# Nanobody replacements at the interface with a bacterial DUF3224 protein

The target is a DUF3224 domain-containing protein from Bacteria.

Target sequence: MTELPKKTTVATFAITQWDETVTHEPKAGEGGAKMARVVVRKTFSGPLEATSVADVLTARGEGGAGYLASELVDGTLDGRRGTFVLQHGGIDDGGTQRAFGCVVAGSGTGQLRGLRGDVVYAHDESGARITLTYSLES

Starting nanobody, numbered sequentially along the chain: QVQLVESGGGLVQAGDSLRLSCAASGRTDGIDQMGWFRQAPGKERERVASIGVYDDKPDYADSVKGRFTISRDNAKRTLYLQMNTLKPEDTAVYYCAAFWLGILSYWGQGTQVTVSS

Here is the predicted structure of the unmutated complex.
């Protein structure tokens, strides 16, 4: 198996829309999780100049929460114009936060056809950011 | 978990100003964005303004640009919303929100703002 050349790109982002619809509420005193669907829109700045819309499923219980997201990104990645889909999630278990995600293979359009890779959403002292480690297949 | 408590709401006249505060306590590590949302009776909750925790870069809904200013005091762990030139359509419950990864949200219980004409 031959590994394709990969590039790492880091961009910042900000929320421009957050619309939640609660889909399940636990009964009082039972414990359990509140669940919701959320539509989230973002703008990205830097080597990724883009906008996105994400369909998100969240769950929140006592002491922990998590999300799964499917996100359509539209813009320019390292000078290449197109769209692509990210699928990602995160878990906050009260002591540890974990996030994961990838580019959905085959989702790229335009100059981003053949895009594949991994994505990590994270934060640090310089801001909220997305890190893509990707390749382009032909 | 982060806890958020809003204060500063009240009844004011159109054209008045009001300043909302949101005190954050508990576990705040991992929060990368904060914001103010509002919900009027019979309407869906909408974003009013947001701010990046690490870069203090604000973003505003079109309906409030030029009238509202979001800011933070990191040392006091407090988020502010300065609301100037208030209009009756600004009447709503205002919620403080904090976000992990721009997606997973944490909310206060809200503070009522009522603007009479």

All structures and binding outcomes here are computational estimates, and none has been measured.

## CDR3 and its neighbours near target W18

Step 1 makes S105I in CDR3. The variant is predicted to lose affinity relative to the starting design, which remains the baseline. Like serine, isoleucine rests against target W18 and hydrogen-bonds through its backbone to target R60. Nearby, binder W100, L104 and Y106 lose packing against target R98, G66 and R60 respectively, so the branched side chain may unsettle the loop despite some gains elsewhere.

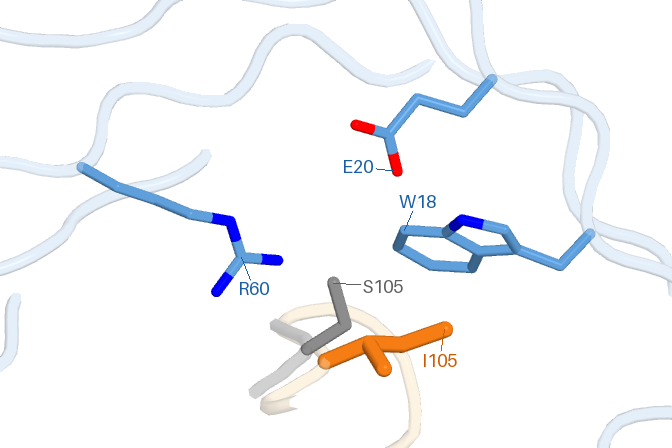
S105I with target W18, E20 and R60, showing the old side chain in gray, the new one in orange and target residues in blue. Dashes in these pictures mark polar contacts in a single prediction; the text counts only contacts that most of the models share.

Step 2 combines F99W, S105Y and Y106W in CDR3. Under these replacements, the modelled interface becomes much weaker. In the baseline, binder F99 lies against target I15 and W18, and binder Y106 hydrogen-bonds to target D92. The variant cannot be placed reliably, so crowding by the larger rings is only a possible explanation.

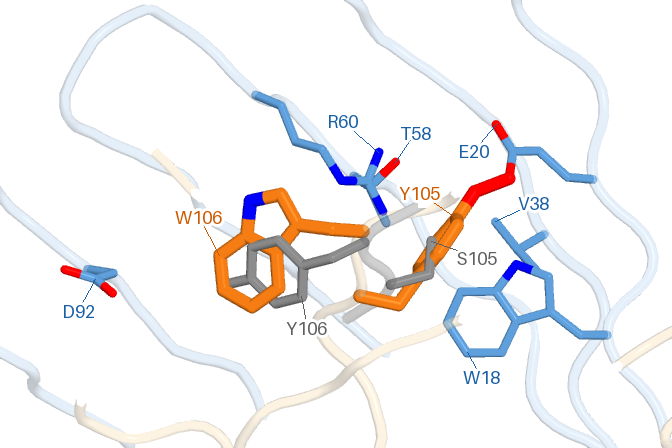
S105Y and Y106W with target W18, E20, R60 and D92.

Step 3 makes Q33E in CDR1, P58T in CDR2 and G102D in CDR3. The set is predicted to be detrimental to binding. Beforehand, binder Q33 hydrogen-bonds to the backbone of target F13, binder P58 has no lasting contact, and binder G102 only grazes the target. The variant's position is uncertain, and no single replacement can be blamed.

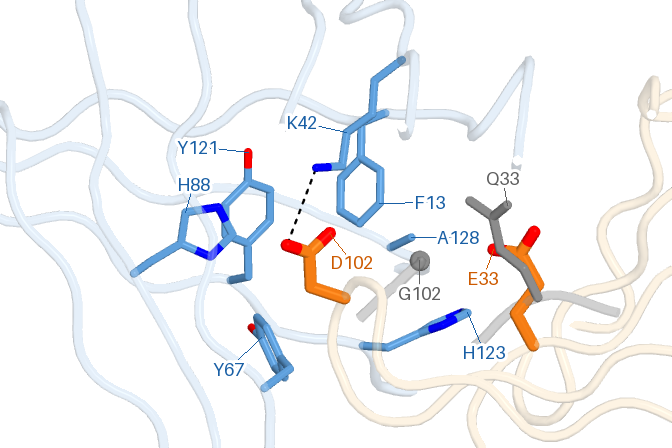
G102D and Q33E with target F13, K42, Y121 and H123.

## CDR3 near target D92, and CDR2

Step 4 makes W100R in CDR3. It outperforms the baseline in predicted binding and is carried forward. Tryptophan spreads over target G90, I91, D92, Q97 and R98, whereas arginine packs against D92 and Q97 and forms a salt bridge with D92. Binder L101 also trades target Y121 and A122 for G90 and Q97. The benefit may come from the charge pair, or from leucine occupying space that the bulky indole vacates.

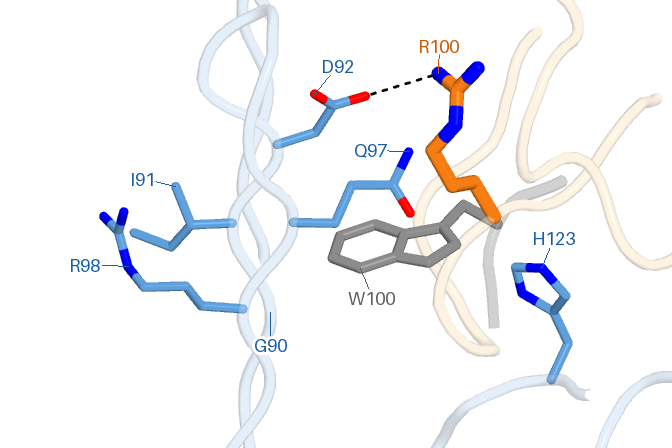
W100R with target G90, I91, D92, Q97 and R98.

Step 5 makes D59L in CDR2. It is expected to be roughly neutral for binding and is not kept. Aspartate and leucine both merely brush target A14, which suggests that this position is too peripheral for the change from charged to hydrophobic to matter.

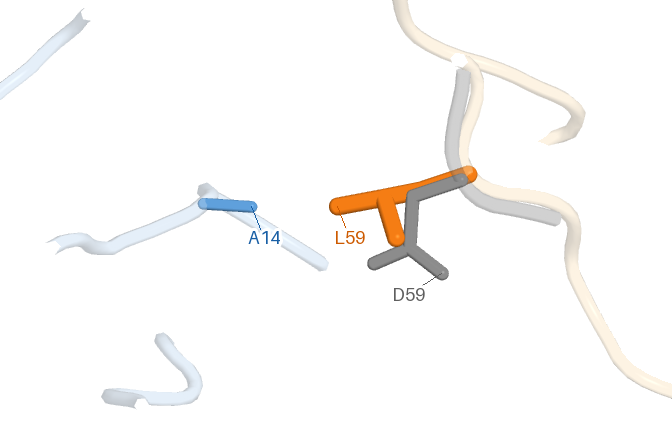
D59L with target A14.

Step 6 makes Y106R in CDR3. Predicted binding stays about level, and the baseline is unchanged. By now the tyrosine only skims target R60, A65 and D92, so there seems little to lose. Arginine lies against target R60, a packing gain that their like charges may offset.

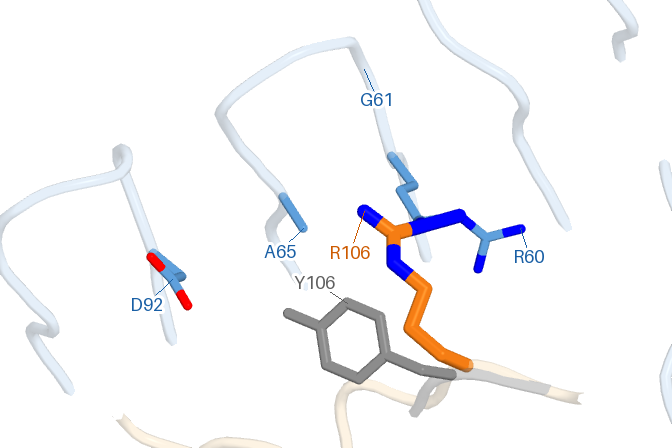
Y106R with target R60, A65 and D92.

## The loops facing target Y67 and H123

Step 7 joins Y54N in CDR2 with L101D and Y106R in CDR3. The variant is predicted to lose a great deal of affinity. Binder L101 packs against target G90, I91 and Q97, while aspartate offers only a backbone hydrogen bond to target Y67. Binder N54 exchanges the tyrosine's bond to target H123 for one to the D124 backbone, and binder R106 finds no steady partner. Since Y106R alone is neutral, suspicion falls on the other replacements, particularly the loss of leucine's nonpolar surface.

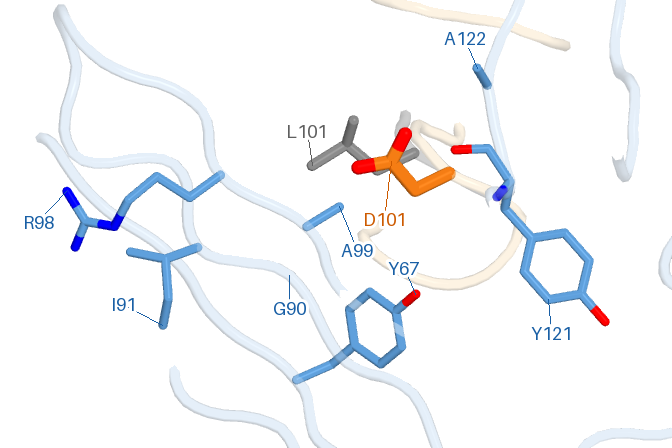
L101D with target Y67, G90, I91 and Y121.

Step 8 combines Y54H in CDR2 with G102V and S105D in CDR3. Under this set, the computed interface becomes far weaker. Binder H54 loses the tyrosine's hold on target H123, while binder V102 adds packing against target F13 and Y121 to H123. Binder D105 forms a salt bridge with target R60 but sits close to the negative target E20. Repulsion there, or valine restricting a flexible glycine position, could outweigh the added contacts.

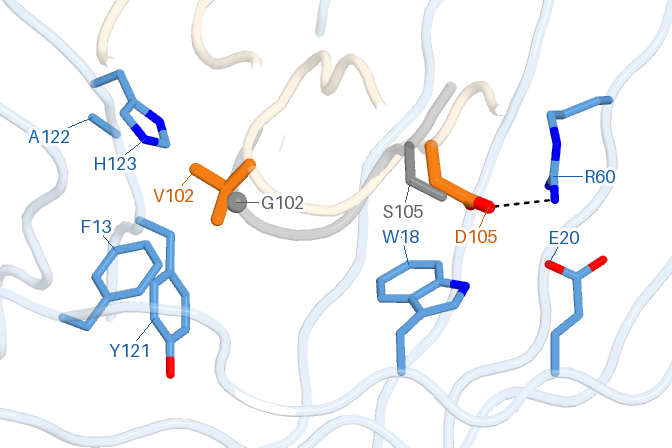
S105D and G102V with target F13, W18, E20, R60 and H123.

Step 9 makes L104A in CDR3. In the model, this renders the binder much less sticky toward the target. Leucine covers target A65, G66 and Y67, a stretch of strand that alanine's methyl group is probably too short to span. The variant has no dependable pose, but this lone replacement points to L104 as an anchor.

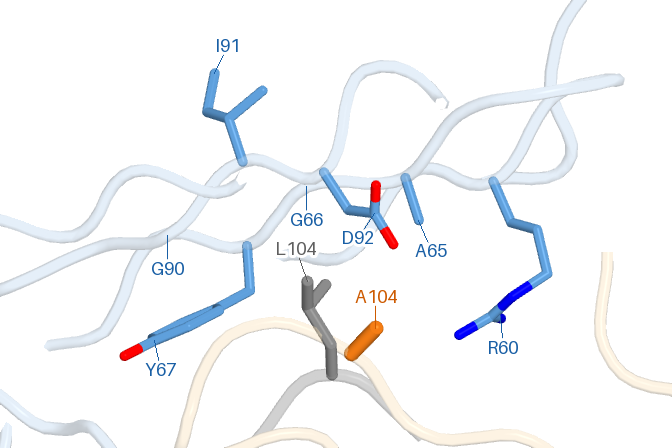
L104A laid onto the earlier design's pose, with target R60, A65, G66 and Y67.

Step 10 makes D32N in CDR1 with I103N and S105P in CDR3. The set outperforms the baseline in predicted binding, and all three replacements join W100R. Binder I103 makes packing contacts with target W18, K42, V56 and Y67. Asparagine instead hydrogen-bonds to target K42 and Y67 and lies against Y67 and Y121, which plausibly suits a site bearing an amine and tyrosine hydroxyls.

Binder P105 preserves the packing against target W18 and the backbone bond to target R60, and its ring may stiffen the loop. Binder N32 stays against target H123 but leaves A128. The credit cannot be divided among the three.

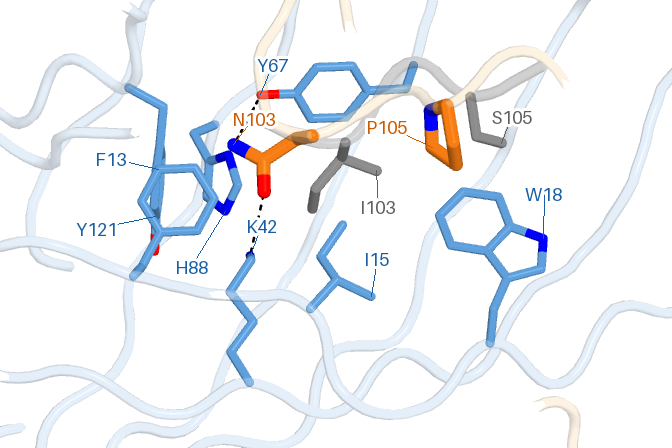
I103N and S105P with target W18, K42, Y67 and Y121.

## CDR3 across target K42, R60 and D92

Step 11 makes N103Y in CDR3. It is expected to be strongly detrimental to binding. Tyrosine retains a hydrogen bond to target K42, swaps the one to Y67 for one to E71, and reaches target V40, A54, V56 and H88. These wider contacts do not explain the loss, although fitting so large a ring may cost strain.

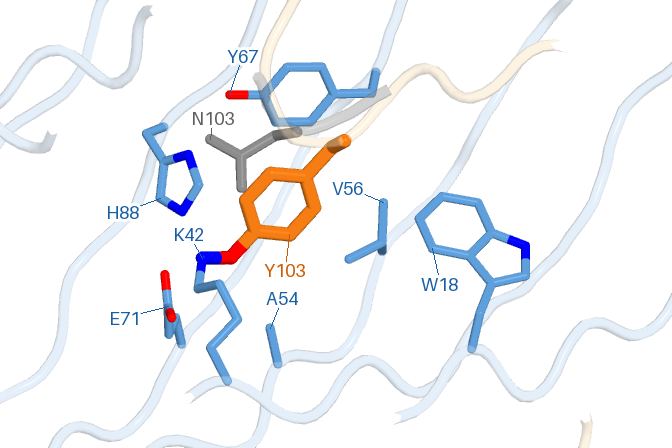
N103Y with target K42, V56, Y67, E71 and H88.

Step 12 makes P105R in CDR3. Predicted binding moves sharply downward. Arginine keeps proline's contacts with target W18 and R60 and adds a salt bridge to target E20, but brings its positive charge close to R60. This mirrors S105D: with opposite target charges flanking the position, either charge on the binder seems to meet a repelling neighbour. Binder L101 and N103 also lose some packing.

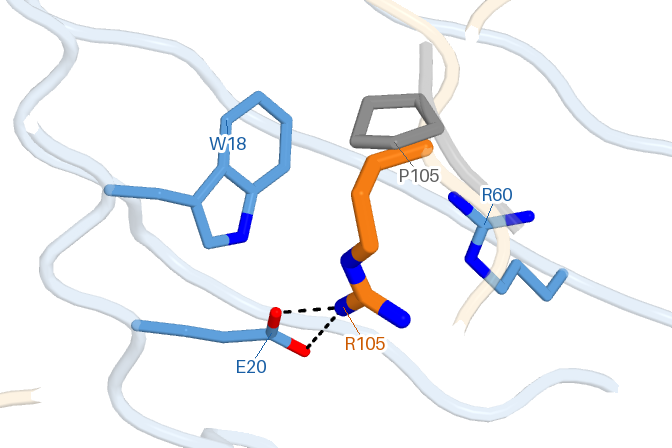
P105R with target W18, E20 and R60.

Step 13 combines R27K in CDR1 with R100K and L104V in CDR3. The variant is predicted to lose much of its affinity. The lysines preserve the arginines' polar links, K27 to the backbone of target G94 and K100 to target D92, though not their packing. Binder L104 spans target T58, R60, A65, G66 and Y67, whereas valine reaches only Y67. Given L104A, this shortening is a plausible cause, though it is not isolated.

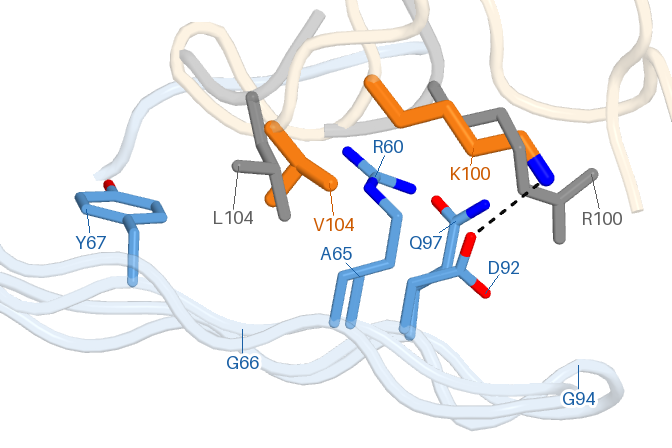
L104V and R100K with target R60, A65, G66, Y67 and D92.

Step 14 makes R100Y in CDR3. The modelled interface becomes neither clearly stronger nor weaker, and arginine stays. Tyrosine gives up the salt bridge and only lightly touches target D92 and Q97. The charge pair therefore looks dispensable on this baseline, and the earlier benefit of W100R may owe more to removing tryptophan.

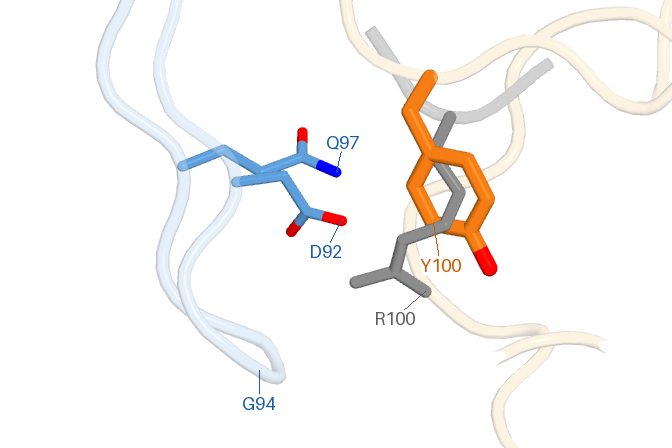
R100Y with target D92, G94 and Q97.

## Contacts around target H123, I15 and A65

Step 15 makes G102D alone in CDR3. It is computed to render the binder stickier and is carried forward. Glycine scarcely reaches target F13, I15 and H123, while aspartate packs against target A122 and H123 and hydrogen-bonds to both the A122 backbone and H123. These polar contacts probably account for the gain. The same replacement belongs to the unfavorable set in step 3, so either its companions or the earlier baseline may have masked its value.

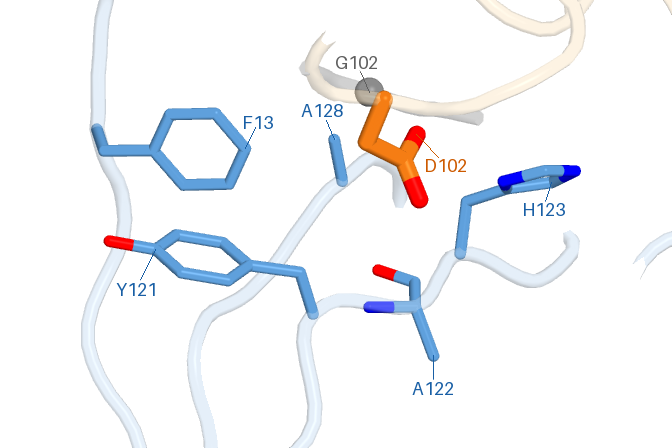
G102D with target F13, Y121, A122 and H123.

Step 16 makes F99L in CDR3. It falls far short of the baseline in predicted binding. Phenylalanine sits against target I15, which leucine hardly reaches. Hydrophobic character alone appears insufficient, and the ring's length and flat face may be needed to close this gap or support the loop.

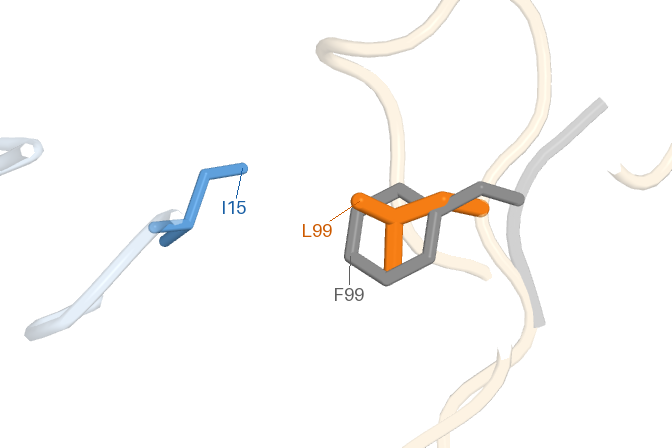
F99L with target I15.

Step 17 makes R27E in CDR1, Y54R in CDR2 and L104W in CDR3. The set is expected to be severely detrimental to binding. Binder E27 loses arginine's hydrogen bonds to the backbones of target G63 and G94, and binder R54 loses tyrosine's packing against target D124 and E125. Binder W104 covers much of leucine's patch and reaches target W18, yet binder N32 and D102 lose their hydrogen bonds to target H123. These scattered losses suggest a shifted fit that cannot be assigned to one replacement.

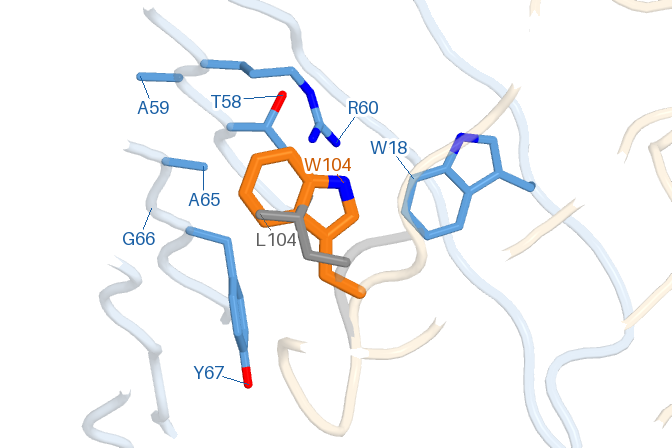
L104W with target W18, T58, R60, A65 and Y67.

## The whole interface

The best design is the baseline from step 15, carrying D32N, W100R, G102D, I103N and S105P. Its predicted binding is far better than that of the start, and its interface is modelled with confidence.

Final sequence: QVQLVESGGGLVQAGDSLRLSCAASGRTDGINQMGWFRQAPGKERERVASIGVYDDKPDYADSVKGRFTISRDNAKRTLYLQMNTLKPEDTAVYYCAAFRLDNLPYWGQGTQVTVSS

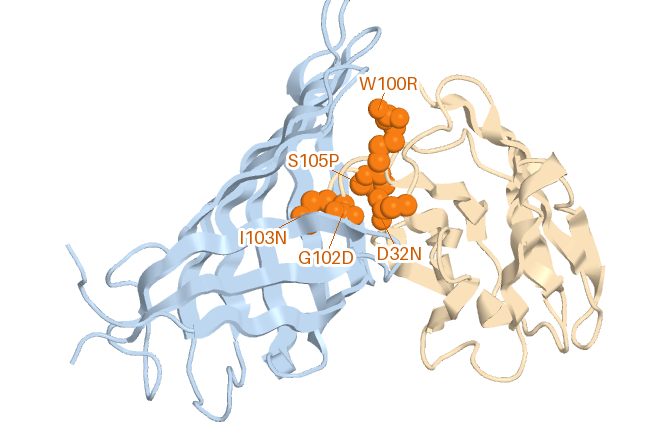
The whole final complex, with the target in pale blue, the binder in pale orange and side chains that differ from the start as orange spheres.

The predictions favor a binder whose CDR3 combines fitted hydrophobic side chains with compact polar ones. Single replacements support phenylalanine at 99 against target I15, leucine at 104 across target A65 to Y67, and aspartate at 102 beside target A122 and H123. At binder position 103, facing target K42 and Y67, asparagine is strongly preferred to tyrosine. Leucine at 101 and an uncharged proline at 105 also look suitable, though the evidence rests partly or wholly on combined replacements. Around this core, binder R27, N32 and Y54 touch target G94, H123 and E125 respectively, and framework residues line target I15 to D19.

Binder position 100 accepts arginine or tyrosine, and positions 59 and 106 tolerate leucine and arginine respectively. The predictions argue against tryptophan at 100, smaller side chains at 99 or 104, a bulky ring at 103, and isoleucine or a charge at 105. An added contact or salt bridge is not enough to favor a replacement unless its size and charge also suit the neighbouring target residues.